Designing a minibinder against a DUF4325 domain-containing protein

The target is a DUF4325 domain-containing protein from Prevotellaceae.

Target sequence: MATIKINDHITLNQGITSEEGEPIYKLIVDSLSKNEDVTLDFKDVTFLTTAFLNVVIGTLYKDYTSEQLQSKLHVQNINDETAARIKKVTTNAKAFYENEAKFNEAVDSSIYGNM

Starting binder sequence: SRRVRRRRRAFYRRAREINREHPGIGLVVLPLSEEDDDVDYVAVIRDGERRFFFFNLDLPNALLELELLVRELVRAR

Folding the sequences together gives this model.
Amino acid sequence: MATIKINDHITLNQGITSEEGEPIYKLIVDSLSKNEDVTLDFKDVTFLTTAFLNVVIGTLYKDYTSEQLQSKLHVQNINDETAARIKKVTTNAKAFYENEAKFNEAVDSSIYGNM
Amino acid sequence: SRRVRRRRRAFYRRAREINREHPGIGLVVLPLSEEDDDVDYVAVIRDGERRFFFFNLDLPNALLELELLVRELVRAR
Repeated sequence: MATIKINDHITLNQGITSEEGEPIYKLIVDSLSKNEDVTLDFKDVTFLTTAFLNVVIGTLYKDYTSEQLQSKLHVQNINDETAARIKKVTTNAKAFYENEAKFNEAVDSSIYGNM
Repeated sequence: SRRVRRRRRAFYRRAREINREHPGIGLVVLPLSEEDDDVDYVAVIRDGERRFFFFNLDLPNALLELELLVRELVRAR
């Protein structure tokens, strides 16, 4: 069991940027690669963006199933607002990675075929 | 929802302005669902690399979060 204190990786008790989330994401993947449970501790965190949570949690759905993550990834010390944000991020990530090729084609069409 | 549609219009308008102000960012906004759904996402294109960020228009801070992401991307360039 590994415990990652979110507040150790951010400034001013706020998880704002995607860049701030990358070290946390890497620590989560390291623990999961060892088949270890991991807990994210949000104690004293006062503000979080969806972009931050997307990098930390959402990108995990690229390589791990929802069943794996529900079993191994745990969160502590979150309020109702943060719980709702995490649920939105996980729901969006599941939808995106289940259809990743479709979304990449739509982006390609937007850039190269039809501005 | 009428409130969500209004926020969606403002969000797309702002995304277009950002692309004009910062042409290197290449912001593409796509819905995650074809239904009248409250969830959108943003694909960010930098130097051929793609990163995907989700924005939830039923949450009150979607425009603020878009501005924060753009600020991060501009500073990283």

All structures and binding effects described here are computed predictions, not measurements.

1. With aspartate in place of Ile45 and glutamate in place of Leu59, the binder ranks higher than the starting design. Loop residue Leu59 only grazes target Arg85, whereas Glu59 forms a salt bridge with target Lys88. Position 45, in strand 2, has no steady contact either way, and binder Tyr41 gains a hydrogen bond to the backbone of target Phe103. Charge pairing plausibly helps, although neither substitution is tested alone. Both carry forward as the baseline.

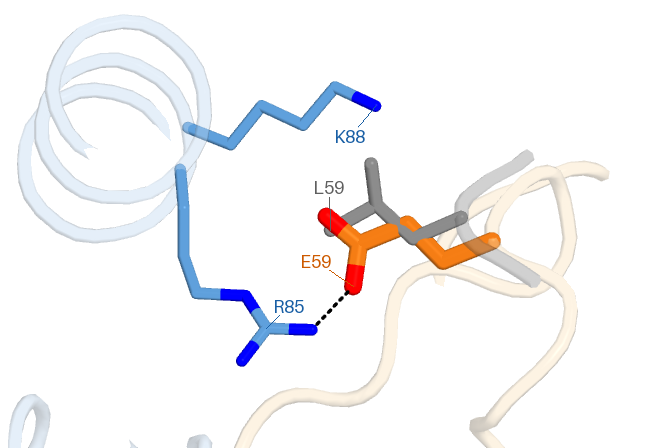
Glutamate in place of Leu59, with the old side chain gray, the new one orange, and target Arg85 and Lys88 blue. In every panel, a dashed line is a polar contact in that particular model; only those that persist from model to model count as bonds in the text.

2. Histidine in place of Phe54, with leucine in place of Glu72, is predicted to diminish binding sharply. On strand 3, His54 hydrogen-bonds to target Asn92 but gives up packing against Ala93 and Phe96. On helix 2, Leu72 rests against target Glu19 and cannot reproduce glutamate's hydrogen bonds to target Ser18 and the Glu19 backbone. Losing that polar anchor may be costly, but the two effects cannot be separated.

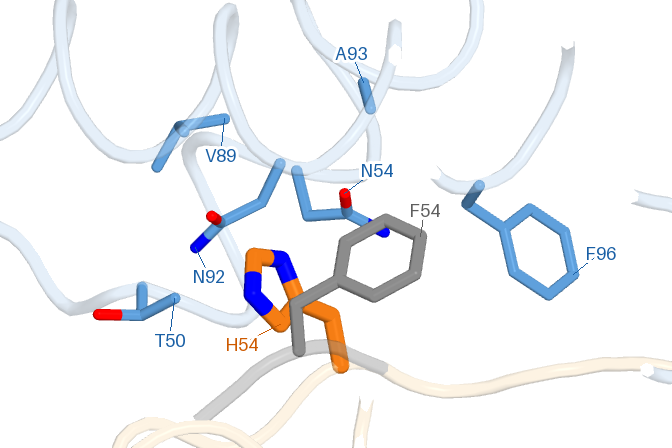
Histidine in place of Phe54, with target residues including Thr50, Asn54, Asn92 and Phe96.

3. Phenylalanine in place of Leu32, with glutamate in place of Val74, ranks lower than the baseline. The loop leucine packs against target Asn92, Phe96 and Phe103, while the ring keeps only Phe103, suggesting a poorer fit. Position 74 has no steady target contact, though its new charge could affect helix 2.

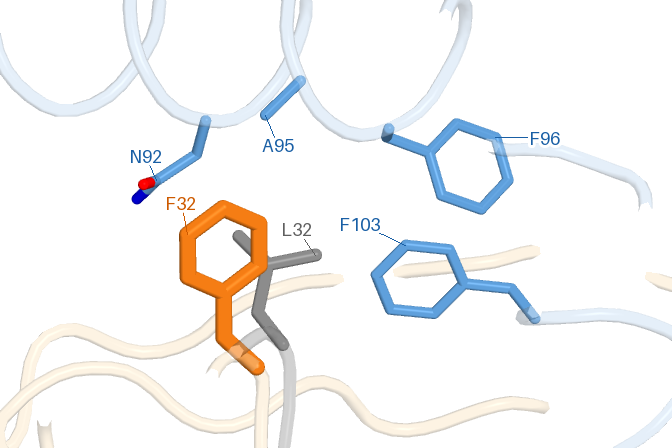
Phenylalanine in place of Leu32, with target Asn92, Ala95, Phe96 and Phe103.

4. For isoleucine in place of Val28 and lysine in place of Arg50, the predicted effect is negative. On strand 1, Ile28 keeps target Val107 and trades Ile111 for Ser110. On strand 3, Lys50 preserves the salt bridge to target Asp108 but loses the hydrogen bonds to Asn104. Lysine supplies arginine's charge without its broad array of donors, which may matter here.

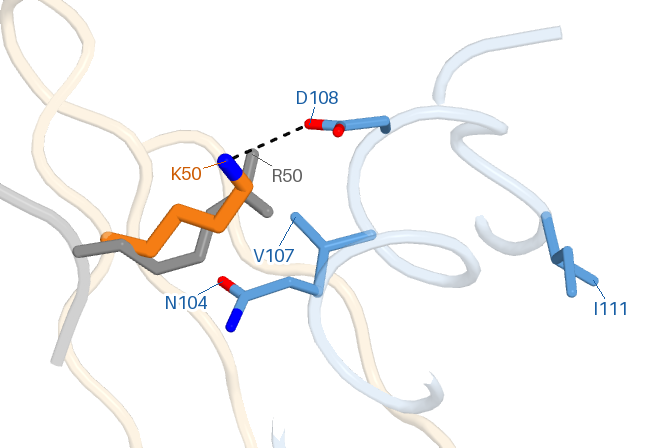
Lysine in place of Arg50, with target Asn104, Val107, Asp108 and Ile111.

5. Lysine in place of Arg50, now with histidine in place of Phe53, is predicted to destabilize the complex. The hydrogen bonds to target Asn104 disappear again. On the same strand, Phe53 packs against target Ser18 and Ala51, whereas the smaller, more polar histidine merely brushes target Ser18 and Asn54. Either loss could contribute.

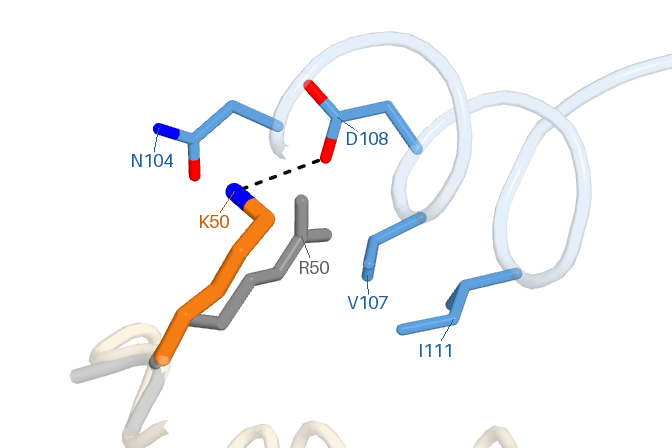
Lysine in place of Arg50, beside target Asn104, Val107, Asp108 and Ile111.

6. Valine in place of Phe54 ranks lower. It keeps packing against target Asn54 and Asn92 and adds a backbone hydrogen bond to the former, but no longer reaches Ala93 or Phe96. Neighboring contacts shift too, so the cause is hard to assign to any one of them.

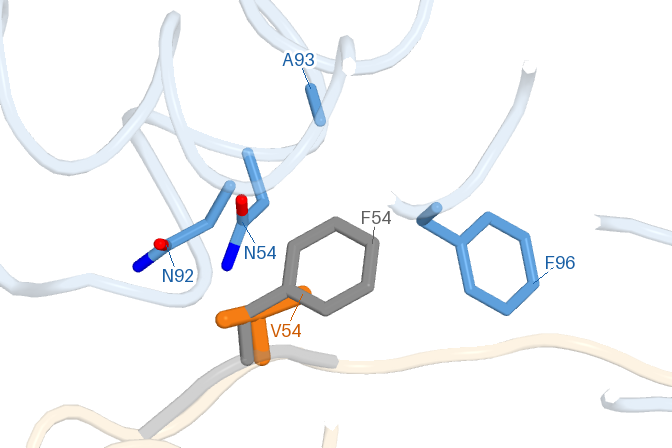
Valine in place of Phe54, with target Asn54, Asn92, Ala93 and Phe96.

7. A variant with valine in place of Arg50, tryptophan in place of Phe54 and tyrosine in place of Glu72 ranks far lower. The binder cannot be placed reliably on the target, so its new contacts are unknown. Removing two charged hydrogen-bonding groups while enlarging an interface ring may be more than the site tolerates.

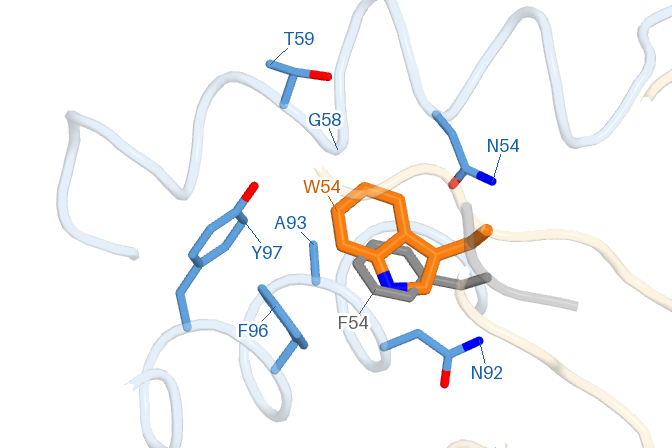
Tryptophan in place of Phe54, with target residues including Asn54, Asn92, Phe96 and Tyr97.

8. Tryptophan in place of Leu32 is predicted to diminish binding. The indole retains leucine's partners and adds target Ala95. Elsewhere, binder Val28 loses target Val107, binder Tyr41 loses target Phe96, and binder Asn56 loses its hydrogen bond to target Asn92. The extra bulk seems to disturb the surrounding fit.

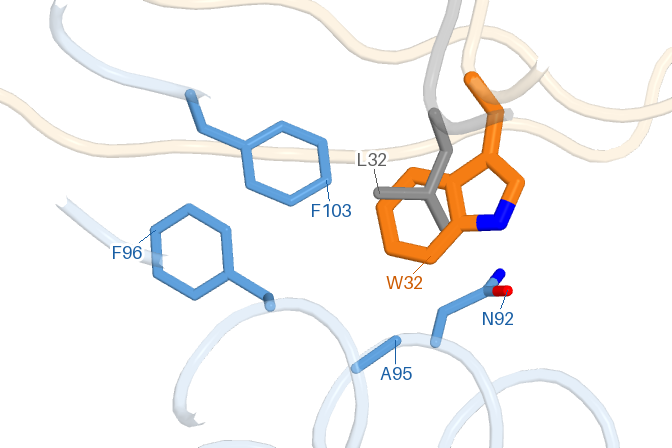
Tryptophan in place of Leu32, with target Asn92, Ala95, Phe96 and Phe103.

9. Proline in place of Phe54 is predicted to boost binding. It packs against target Thr50 and Asn54, giving up Asn92, Ala93 and Phe96. Binder Leu30 gains target Phe103, binder Leu32 gains target Ala95, and binder Asp38 pairs with target Lys88, while some other contacts lapse. Since valine ranks lower, smaller size alone is no explanation; proline's constrained backbone may seat the strand differently. Pro54 joins the baseline.

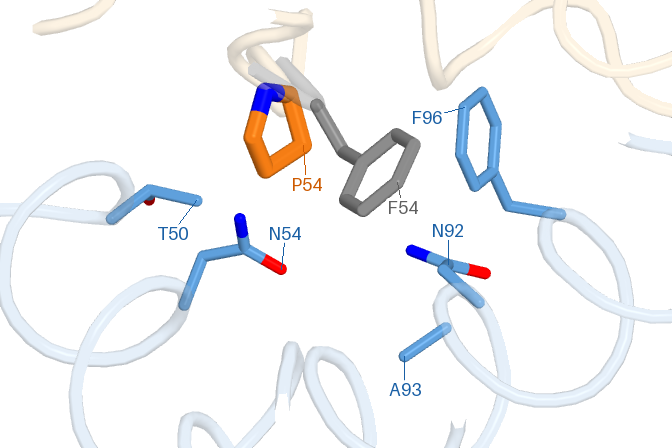
Proline in place of Phe54, with target Thr50, Asn54, Asn92, Ala93 and Phe96.

10. Glutamine in place of Gly26, with tyrosine in place of Phe55, has a negative predicted effect. Gln26 reaches from strand 1 to target Ile111, which glycine does not engage, while position 55 on strand 3 has no steady contact with either ring. Binder Asn56 loses a hydrogen bond to target Thr50, but these mixed changes do not clearly explain the result.

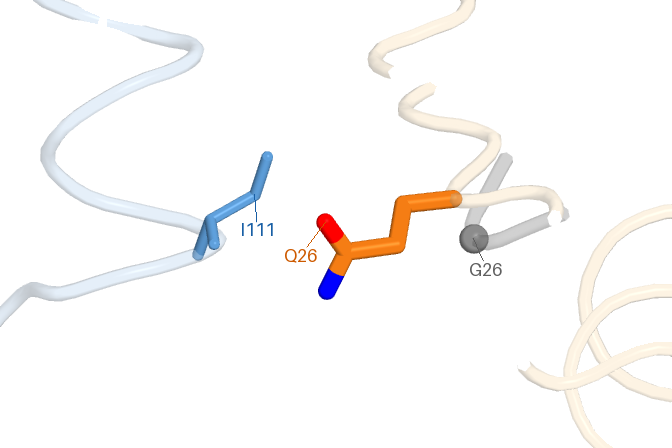
Glutamine in place of Gly26, with target Ile111.

11. Tyrosine in place of Phe55, on its own, ranks lower. Neither residue steadily touches the target, so the contacts offer no explanation; perhaps the hydroxyl is poorly accommodated within the binder. Tyrosine could therefore account for the previous variant's result as well.

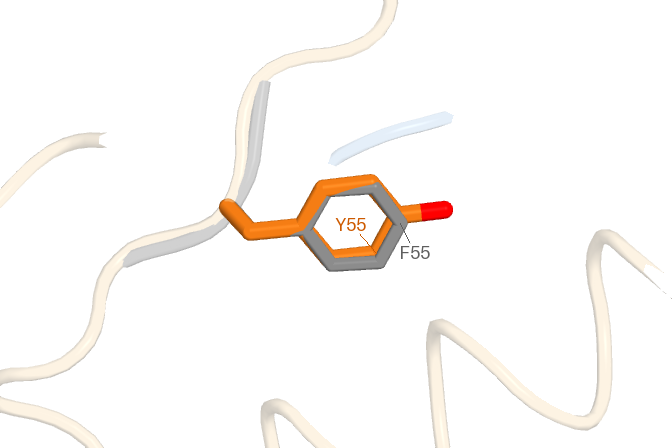
Tyrosine in place of Phe55, with no target residue near enough to be drawn.

12. Phenylalanine in place of Leu32 and methionine in place of Arg50 are together predicted to destabilize the complex greatly. Phe32 again loses target Asn92 and Phe96. Met50 still lies against target Val107, but its neutral side chain forfeits both the Asp108 salt bridge and the Asn104 hydrogen bonds. The packing and polar losses probably compound.

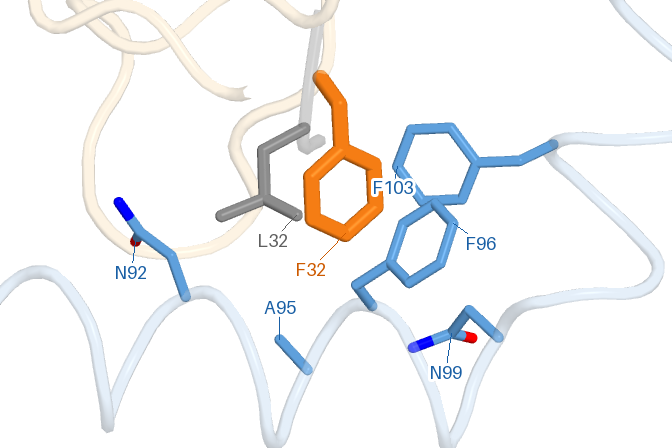
Phenylalanine in place of Leu32, with target residues including Asn92, Ala95, Phe96 and Phe103.

13. Phenylalanine in place of Leu64 leaves predicted binding about the same. The ring extends from helix 2 to target Phe47, where leucine has no steady contact, yet the added packing brings no evident benefit. The baseline keeps leucine.

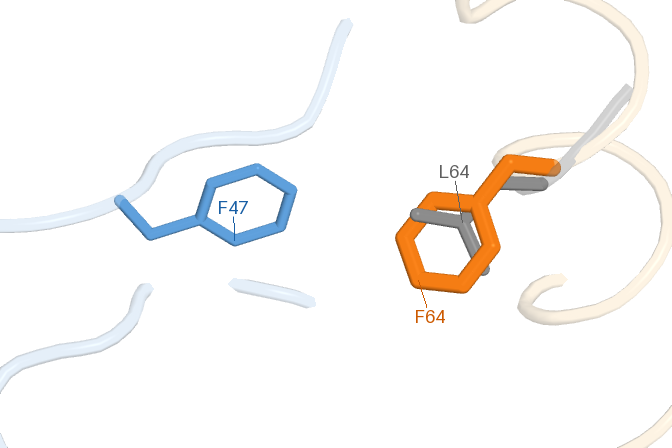
Phenylalanine in place of Leu64, with target Phe47.

14. With threonine in place of Leu32, glutamate in place of Asn56 and threonine in place of Glu72, the predicted effect is strongly negative. No trustworthy arrangement of the complex emerges. In the baseline, these positions engage the target around Phe96, Thr50 and Ser18, respectively, so several attachment points may weaken at once.

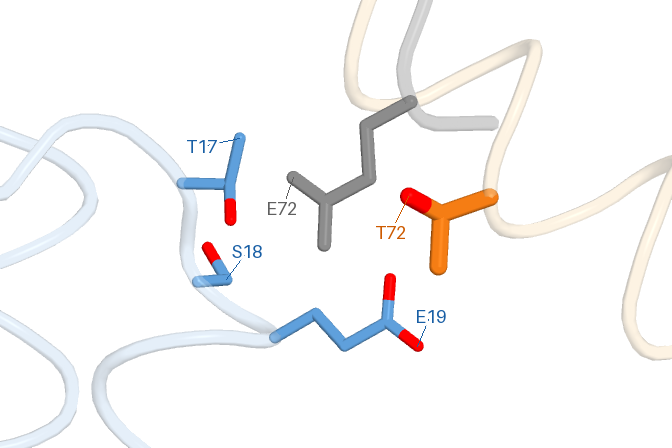
Threonine in place of Glu72, with target Thr17, Ser18 and Glu19.

15. Valine in place of Ile18, glutamine in place of Gly26 and arginine in place of Glu49 are together predicted to stabilize the complex. Binder Gln26 and Val28 gain packing against target Ile111, and binder Phe53 against target Ser18. Positions 18, in helix 1, and 49, in strand 3, have no steady target contact before or after, but could act through the fold or overall charge. No single substitution can take the credit, and all three enter the baseline.

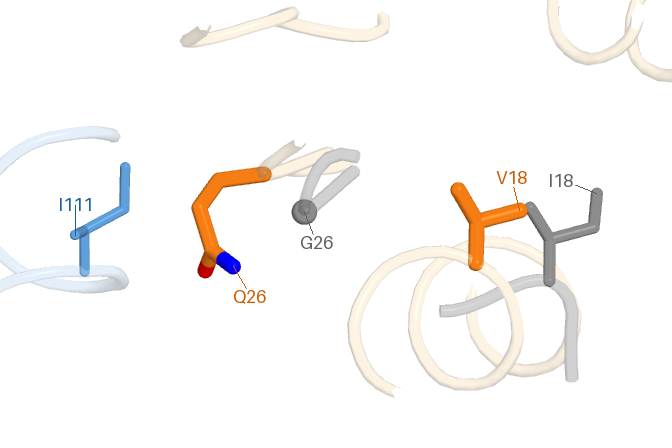
Glutamine in place of Gly26 and valine in place of Ile18, with target Ile111.

16. Tyrosine in place of Asp58, with methionine in place of Leu68, ranks lower. The loop aspartate's salt bridge to target Lys88 vanishes, and tyrosine finds no lasting partner. On helix 2, Met68 keeps target Ile16 and adds Phe47, while binder Asn56 loses its hydrogen bond to target Thr50. The polar losses may outweigh the new packing.

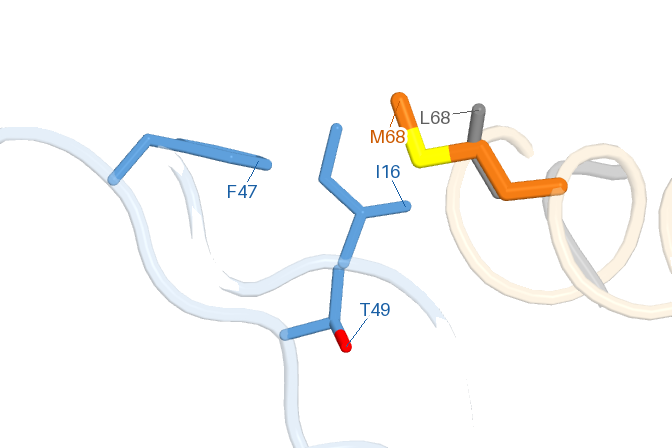
Methionine in place of Leu68, with target Ile16, Phe47 and Thr49.

The best design overall is variant 15, which ranks far higher than the start and has a confidently predicted interface. It carries Val18, Gln26, Asp45, Arg49, Pro54 and Glu59.

Final binder sequence: SRRVRRRRRAFYRRAREVNREHPGIQLVVLPLSEEDDDVDYVAVDRDGRRRFFPFNLDEPNALLELELLVRELVRAR

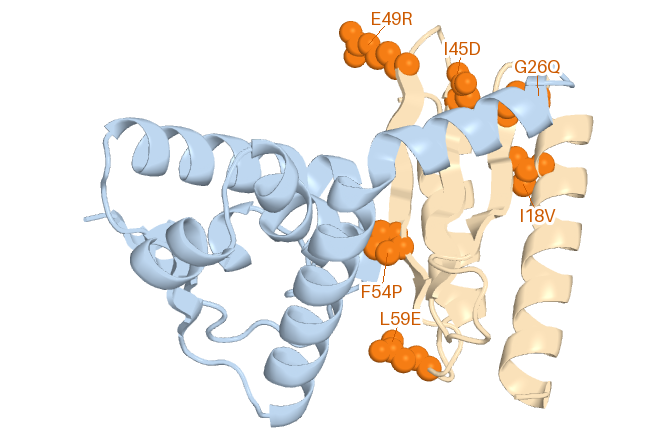
The final complex, with the target pale blue, the binder pale orange and side chains that differ from the start as orange spheres.

Against this target, the predictions favor a largely nonpolar binder sheet and loop supported by specific polar anchors. Binder Val28, Leu30, Leu32, Tyr41 and Phe52 cover the target's helical surface from Asn92 to Ile111, with Gln26 and Asp45 also meeting Ile111. Leucine is preferred to tryptophan at position 32, and proline to phenylalanine or valine at position 54.

The predictions also favor acidic groups facing the target's basic patch: in the final model, binder Asp38 and Asp58 pair with target Lys88, and binder Glu59 and Glu65 with target Arg85. Binder Arg50 suits target Asn104 and Asp108, while binder Glu72 hydrogen-bonds at target Ser18 despite the like charge of nearby Glu19. Every variant replacing Arg50, Asp58 or Glu72 ranks lower, though each also carries other substitutions. The modelled results argue against trading these anchors for hydrophobic contact, putting an aromatic ring at position 32, or adding a hydroxyl to binder Phe55.